Editing a nanobody against an Actinomycetes DUF2255 family protein

The nanobody covers a short strand and its surrounding loops on a DUF2255 family protein from Actinomycetes. The strand offers nonpolar valine, proline and methionine side chains, while the loops add an acidic pair, tryptophans, an asparagine and a histidine. All structures and binding effects described here are computed, and none comes from an experiment.

Target sequence: MPMAAWNEEELARIDAADEVTLESERLDGSLRVPVPMWAVSAGGRAYVRAINGRISPWFRGVQSRNQGRVTATGFGTDVAFHDAEPAEQALVDDAYRAKYGHHDHLGMVLTEQARQATLRLTPR

Starting nanobody: EVQLVESGGGLVQAGESLRLSCAASGSIGSISFMGWYRQPPGKQREGVAAISIFDTEYYAESVKGRFAISKANAKNTVYLQMNSLRPEDTAVYYCKVDTEEDRYWGQGTQVTVSS

Modelled complex:
């Protein structure tokens, strides 16, 4: 089956959501506890970061299958997770600044710890 | 072991205010949401208000403008300021704390609003 790309409606839902929720899959395919995330789109792609870095429980949960579900504005999409490349970080930083620039907690997603825990989401 | 302790419930007259608090004790992990649910007499438990780690506030439509949620991160404590109380707000109010791994519930505190 060919790898799916985000359509315009899906990206619009992500962009419209102040927060999304993320659920990673356990090895048996069941979903873990939903965790709130700031999500951004850039260049037709979607991204999230773990503010507590790669050791955070939700990020480690993702690593078991690299699959899960993201819900934005009440609409859930099954996704695969990929570590973002270092070259993507400036684009992702700019997307966070554009979407959350007014927010007191913006600095939490712009740390080196958060950048090292950046995931690109692809729809399944 | 994690425990959630609610306080601040009671009996009040319509139009009065109450402030609920809920402190999480024990070794609690990374908190992602804190909030309040309620169960009115003879009805199902329903969400009232929640606040995320990013301080985004969520409210049930029936309480918007009357209730305010807040938190004190250093104390692992969430508060619910309930103003302009109505008899329909009568319920057992439950604290809920979500971490990145688990969900925890308080034992509940009774709020009774007489007309």
């Amino acid at each position: 089956m060919p790898m799916a790309a985000w359509n315009e409606e899906e990206l619009a839902r992500i962009d419209a959501a102040d927060e999304v929720t993320l659920e990673s899959e356990r090895l048996d395919g069941s979903l873990r506890v939903p965790v709130p995330m700031w999500a951004v789109s850039a260049g037709g792609r979607a991204y999230v970061r773990a503010i507590n870095g790669r050791i955070s429980p939700w990020f480690r949960g993702v690593q078991s299958r690299n699959q899960g579900r993201v819900t934005a504005t009440g609409f859930g999409t099954d996704v695969a997770f990929h570590d973002a490349e270092p070259a993507e970080q400036a684009l992702v930083d700019d997307a966070y600044r554009a979407k959350y620039g007014h927010h007191d907690h913006l600095g939490m997603v712009l740390t080196e710890q958060a950048r090292q825990a950046t995931l690109r989401l692809t729809p399944r | 072991e994690v425990q959630l302790v609610e306080s601040g419930g009671g009996l009040v007259q319509a139009g009065e205010s109450l402030r609920l608090s809920c402190a999480a004790s024990g070794s609690i992990g990374s908190i992602s949401f804190m909030g309040w649910y309620r169960q009115p007499p003879g009805k199902q438990r329903e969400g009232v208000a929640a606040i995320s780690i990013f301080d985004t506030e969520y409210y049930a439509e029936s309480v918007k403008g009357r209730f305010a949620i807040s938190k004190a991160n250093a104390k692992n404590t969430v508060y619910l300021q309930m103003n302009s109380l109505r008899p329909e707000d009568t319920a057992v109010y439950y604290c809920k704390v979500d971490t990145e791994e688990d969900r925890y519930w308080g034992q509940g505190t009774q709020v009774t609003v007489s007309s």

Residues are numbered sequentially along each chain, without an antibody numbering scheme. At the start, the binder's CDR1 loop lies against target Pro36, CDR2 reaches from Asp18 and Glu19 to Trp38 and His105, and CDR3 meets Pro57 and Trp58. Every edit is in the binder, and each variant is built from and compared with the running best.

1. Ser30→Asn and Ser32→His change CDR1, where Ser30 grazes target Asn52 and Ser32 rests on target Pro36. Predicted binding is far weaker, and the starting design stays. The variant cannot be placed reliably on the target, so its contacts are unknown. A histidine ring may be too large for the space beside the proline, though either edit could be responsible.

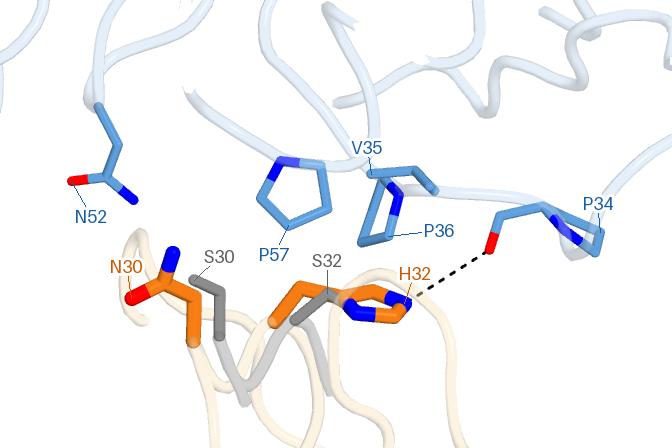
Ser32→His and Ser30→Asn near target Pro36 and Asn52, with old side chains in gray, new ones in orange and target residues in blue. In every panel, a dashed line is a polar contact in that particular model; only those that persist from model to model count as bonds in the text.

2. Ser32→Tyr, Phe33→Val and Ser52→Leu replace residues that all lie against target Pro36, with Ser52 also hydrogen-bonding to target Glu19. Computed binding goes down sharply, and no dependable complex emerges. Leucine has no hydroxyl to offer the glutamate, and tyrosine may crowd the proline, but the effects cannot be separated.

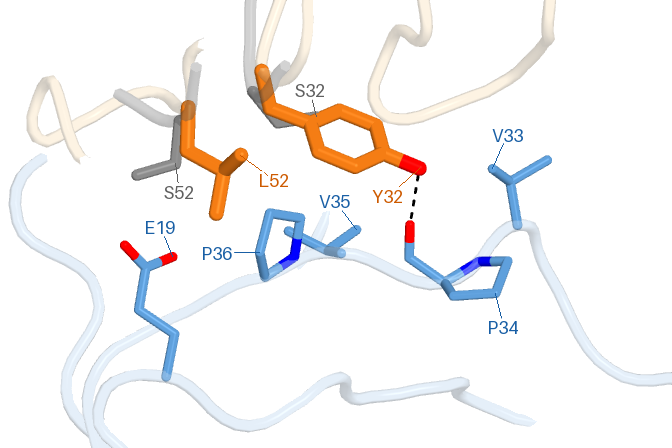
Ser32→Tyr and Ser52→Leu beside target Glu19, Val35 and Pro36.

3. Ser30→Leu is paired with Phe54→Ile. The serine lightly touches target Asn52, while the CDR2 phenylalanine nestles against target Met37, Trp38 and Ile51. The pair is expected to reduce affinity greatly, and the binder's position becomes uncertain. Isoleucine is hydrophobic too, but its short, branched shape may be a poor substitute for a broad ring.

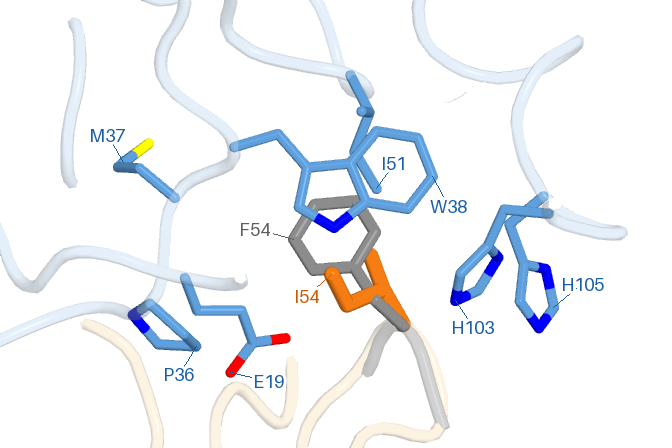
Phe54→Ile, overlaid on the earlier design's pose, with target Met37, Trp38 and Ile51.

4. Ser32→Gly, on its own, removes the CDR1 side chain that rests on target Pro36. Predicted affinity rises, and this variant becomes the running best. Gly32 only skims the proline. Elsewhere, binder Asp98 now leans on target Val33, and binder Asp55 loses its packing against target His105. The smaller, more flexible residue may let the binder settle a little differently.

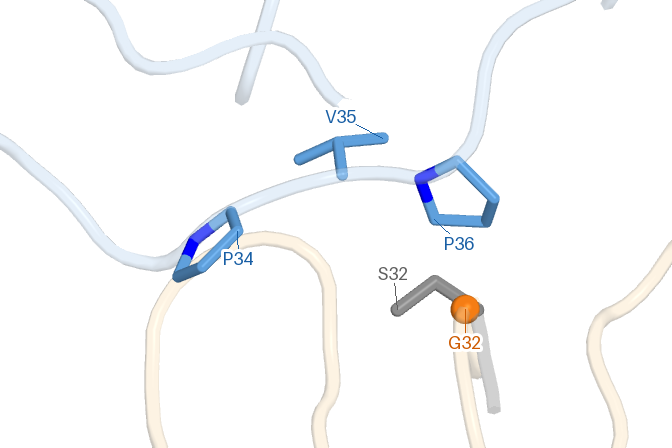
Ser32→Gly next to target Pro34, Val35 and Pro36.

5. Phe54→Met and Asp102→Asn alter CDR2 and CDR3. In the running best, Phe54 covers target Pro36, Met37 and Trp38, and Asp102 just reaches target Val33. Together the edits are predicted to be very harmful, leaving no trustworthy arrangement to inspect. Flexible methionine may fail to reproduce the ring's flat surface, although losing the charge at position 102 could also matter.

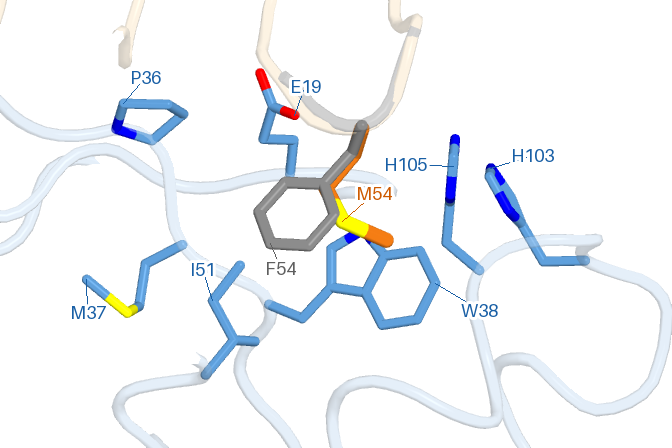
Phe54→Met, placed on the earlier design's pose, near target Pro36, Met37 and Trp38.

6. Tyr58→Phe removes a CDR2 hydroxyl that hydrogen-bonds to target Glu19, and Arg103→His replaces a long CDR3 side chain lying along target Val33. Predicted affinity falls steeply. The modelled complex is too uncertain to read. Phenylalanine cannot keep the hydrogen bond, and histidine is shorter and mostly uncharged, but this pair does not reveal which difference counts.

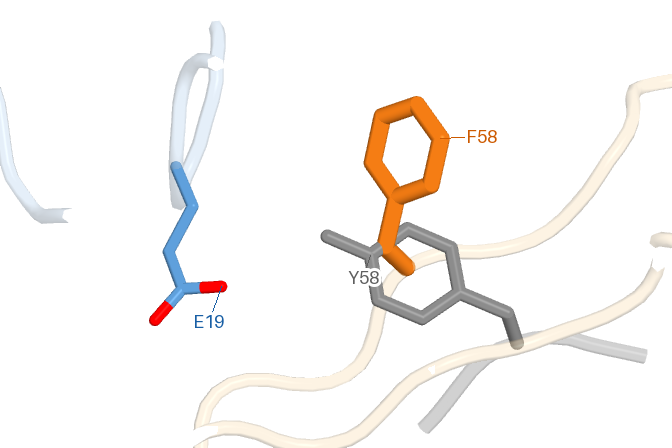
Tyr58→Phe with target Glu19.

7. Phe33→Lys and Asp102→Glu change a CDR1 ring that sits on target Thr21 and Pro36 and a CDR3 acid that brushes target Val33. Computed binding goes up, so both edits join Gly32 in the running best. Lys33 has no lasting target contact, and Glu102 still only brushes the valine. Binder Glu100, however, gains a hydrogen bond to target Asn52, and binder Asp55 packs against target His105 again. Packing is lost between binder Phe54 and target Pro36, and between Glu100 and target Val35. The benefit appears indirect and cannot be assigned to either edit.

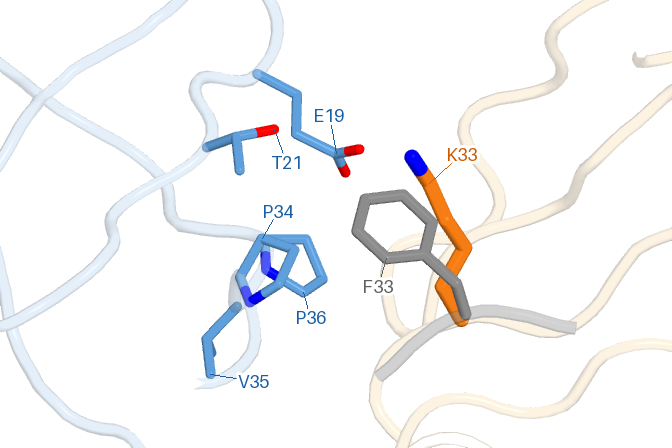
Phe33→Lys near target Glu19, Thr21 and Pro36.

8. Glu101→Tyr and Arg103→Val remove opposite charges from CDR3, where Glu101 leans on target Pro57 and Arg103 on target Val33. Predicted binding is much weaker, with no reliable placement of the binder. A bulky tyrosine may fit poorly against the proline, but the edits are not tested separately here.

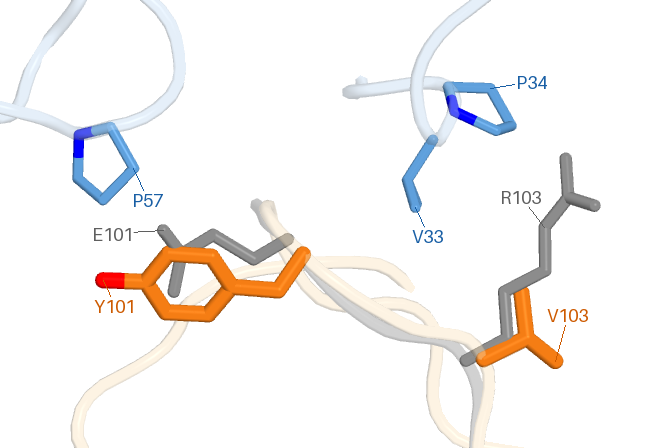
Glu101→Tyr and Arg103→Val, overlaid on the earlier design's pose, with target Pro57 and Val33.

9. Ser30→Gly, Gly32→Asn and Glu100→Thr come together. Ser30 and Gly32 make glancing contact with target Asn52 and Pro36, respectively. Glu100, in CDR3, lies against target Pro57 and Trp58 and hydrogen-bonds to Asn52 and the Trp58 backbone. The combination is expected to reduce affinity severely, and its contacts cannot be established. Threonine is probably too short to reach glutamate's partners, and the CDR1 edits may add to the loss.

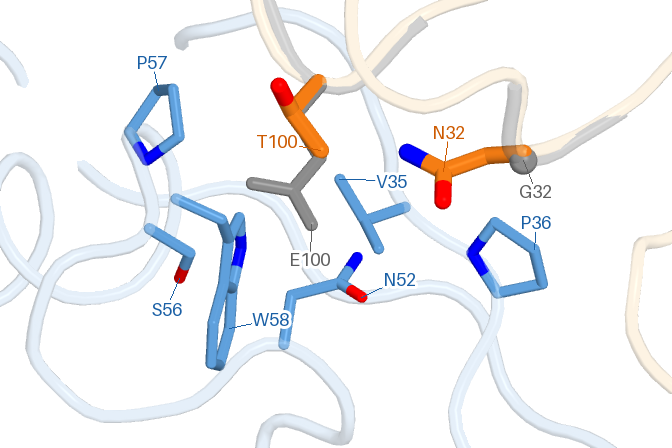
Glu100→Thr and Gly32→Asn, set on the earlier design's pose, among target Pro36, Asn52, Pro57 and Trp58.

10. Ser30→Gln and Asp98→Ile affect light contacts, made by CDR1 with target Asn52 and by CDR3 with target Val33. Predicted affinity falls, and neither edit is kept. Gln30 still only grazes the asparagine, whereas Ile98 now sits against the valine. That hydrophobic pairing looks reasonable, so the contacts do not explain the decline.

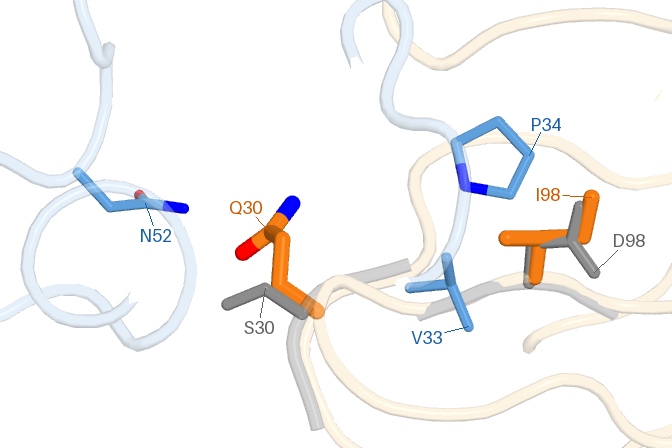
Asp98→Ile and Ser30→Gln with target Val33, Pro34 and Asn52.

11. Asp98→Thr changes only the CDR3 aspartate that skims target Val33. The edit is predicted to be harmful. Thr98 lightly touches target Val33 and Pro34, and binder Glu100 regains packing with target Val35. Since both the isoleucine and threonine variants lose ground, the loop may prefer aspartate's charge or be strained by side chains that branch close to the backbone.

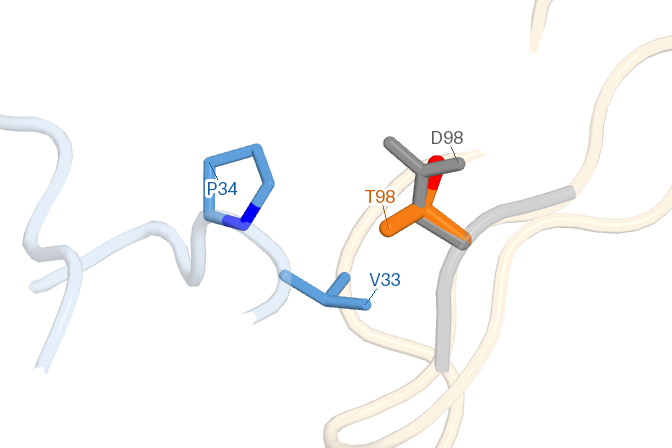
Asp98→Thr beside target Val33 and Pro34.

12. Ser30→Ile, Thr56→Arg and Glu102→Asp span all three CDRs. Thr56 hydrogen-bonds to target Asp18 and Glu19 and rests on the latter, while Ser30 just reaches target Asn52 and Glu102 target Val33. Computed binding goes down a long way, and no credible binding geometry remains. Arginine complements the acids in charge but may be too bulky here. The other edits could equally be the cause, although earlier designs accommodate Asp102.

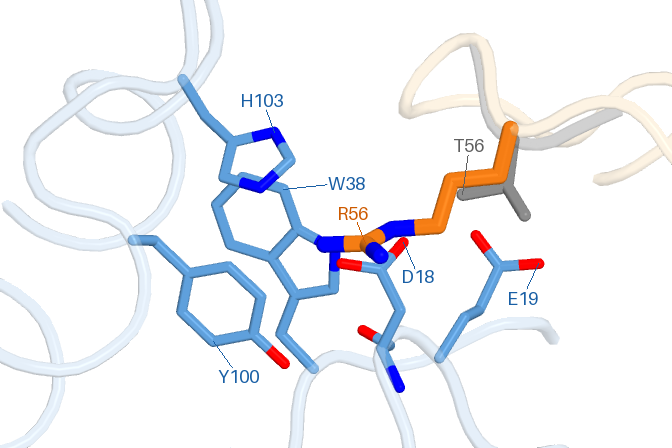
Thr56→Arg, laid over the earlier design's pose, near target Asp18 and Glu19.

13. Glu102→Gly removes a CDR3 side chain that has only faint contact with target Val33. Predicted affinity falls sharply, and the binder can no longer be positioned with confidence. So slight a contact does not explain so large a loss. Glycine may loosen the loop that presents binder Glu100 and Glu101, which would make position 102 important mainly for shape.

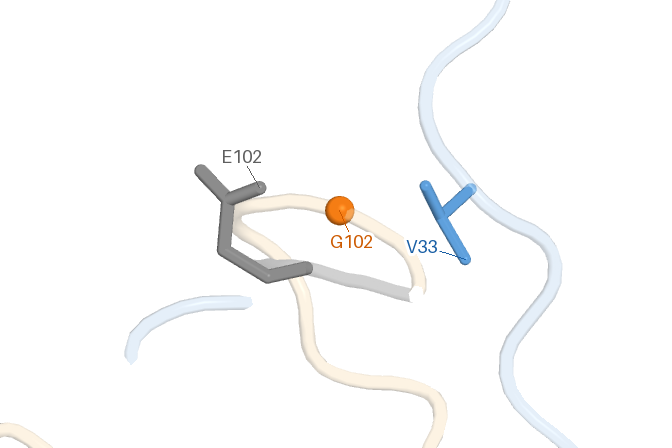
Glu102→Gly with target Val33.

14. Asp55→Met replaces a CDR2 residue that both hydrogen-bonds to target His105 and lies against it. Predicted binding is weaker. Met55 keeps the packing but loses the hydrogen bond, while binder Glu100 picks up contact with target Val35. This single edit suggests that the histidine is better served by a short, polar acceptor than by nonpolar surface alone.

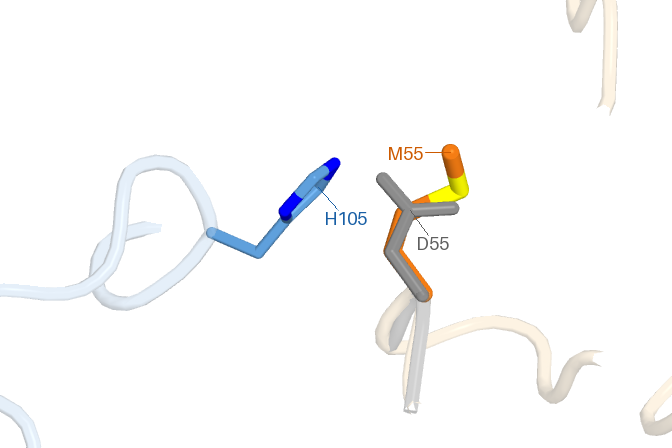
Asp55→Met beside target His105.

15. Ile28→Leu, Gly32→Ser and Arg103→Val edit CDR1 and CDR3. Ile28 has no persistent target contact, Gly32 grazes target Pro36, and Arg103 lies along target Val33. The set is expected to enhance affinity and becomes the running best. Leu28 also makes no lasting contact, the restored Ser32 rests on Pro36, and Val103 keeps the packing with Val33. A compact hydrophobic residue plausibly suits that valine, but no edit can be credited alone. Because Val103 is accommodated here, suspicion in variant 8 shifts toward Glu101→Tyr.

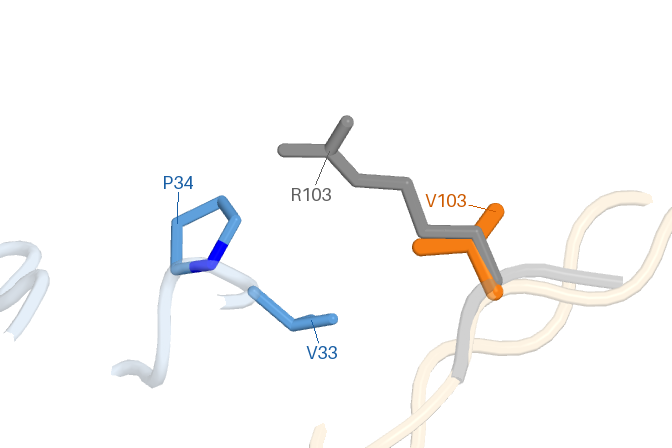
Arg103→Val next to target Val33 and Pro34.

16. Thr56→Lys puts a positive charge in CDR2 where threonine hydrogen-bonds to target Asp18 and Glu19. Computed binding is essentially unchanged, and the running best keeps threonine. Lys56 forms a salt bridge with Asp18 and retains the packing against Glu19. The new ion pair probably just offsets the lost hydrogen bonds, and positive charge at this position seems unlikely to explain variant 12 by itself.

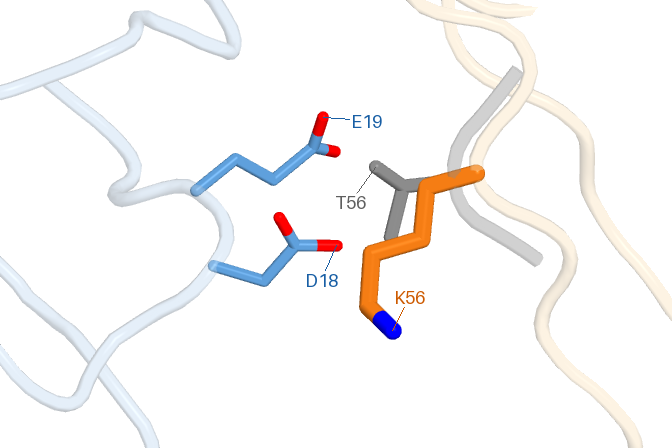
Thr56→Lys with target Asp18 and Glu19.

17. Tyr58→Arg replaces the CDR2 tyrosine that hydrogen-bonds to target Glu19. The edit is predicted to be harmless but brings no clear gain, so tyrosine stays. Arg58 only brushes target Glu19 and Thr73, and binder Ile53 and Phe54 lose their packing with target Met108. The hydrogen bond appears dispensable here, perhaps because attraction between arginine and the acidic loop compensates.

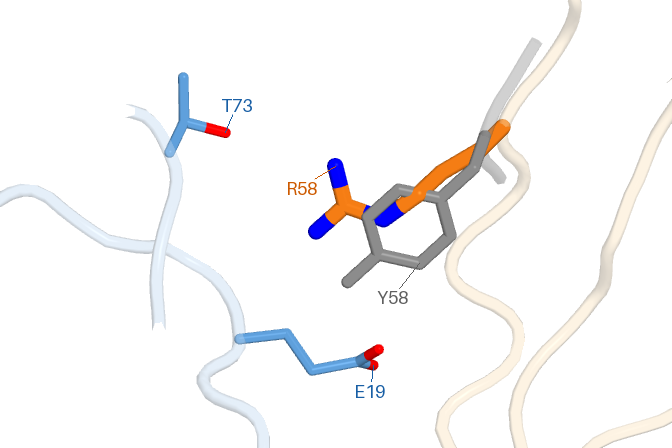
Tyr58→Arg near target Glu19 and Thr73.

18. Phe54→Tyr and Tyr58→Glu both fall in CDR2, where Phe54 contacts target Met37, Trp38, Ile51 and Met108, and Tyr58 bonds to target Glu19. Computed binding goes down. Tyr54 keeps those partners except Met108 and adds a backbone hydrogen bond with target His103, while Glu58 has no stable contact. Binder Ser52 loses packing with target Pro36, as does binder Ile53 with target Ile51 and Met108, although binder Glu100 gains target Val35. Repulsion between Glu58 and the target's acids, or a loop shift caused by the added hydroxyl, could account for the loss.

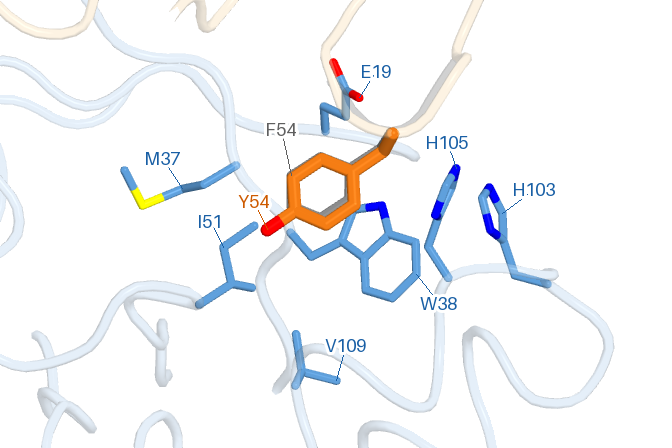
Phe54→Tyr among target Met37, Trp38, Ile51 and His103.

The best design overall is variant 15: EVQLVESGGGLVQAGESLRLSCAASGSLGSISKMGWYRQPPGKQREGVAAISIFDTEYYAESVKGRFAISKANAKNTVYLQMNSLRPEDTAVYYCKVDTEEEVYWGQGTQVTVSS

It differs from the start by Ile28→Leu, Phe33→Lys, Asp102→Glu and Arg103→Val, with position 32 back at serine. Its predicted binding is far stronger than that of the starting nanobody, and its interface is modelled with confidence.

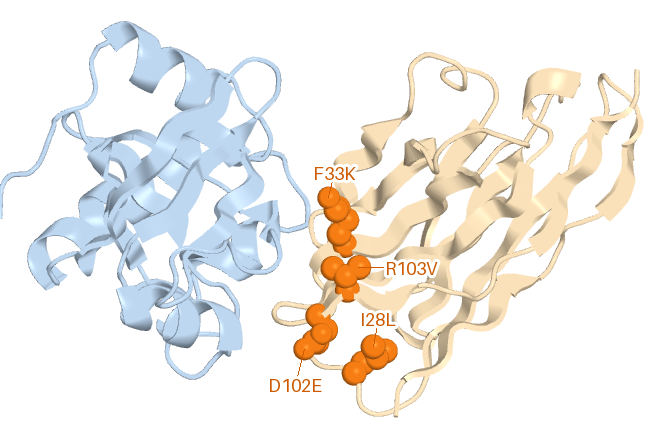
The whole final complex, with the target in pale blue, the binder in pale orange and side chains that differ from the start as orange spheres.

Against this target, the predictions favor a CDR2 that combines polar and hydrophobic contacts. The hydroxyls of binder Ser52, Thr56 and Tyr58 meet the target's acidic Asp18 and Glu19 loop, where lysine at 56 or arginine at 58 is tolerated without benefit. Binder Ile53 and Phe54 cover the nonpolar patch of target Met37, Trp38, Ile51 and Met108, and binder Asp55 supplies an acceptor for target His105.

In CDR3, they favor the long, acidic Glu100 reaching target Asn52 and the Trp58 backbone, Glu101 against target Pro57, and Val103 against target Val33, with acids retained at binder positions 98 and 102. In CDR1, they favor Ser30, which finally hydrogen-bonds to target Asn52, and a small serine or glycine at 32 beside target Pro36. Binder position 33 does not need an aromatic ring.

The clearest things to avoid in the binder, each tested alone, are glycine at 102, threonine at 98 and methionine at 55. Combined edits also argue, less firmly, against enlarging residue 32, placing an acid at 58, or replacing Ser30, Ser52, Phe54, Glu100 or Glu101.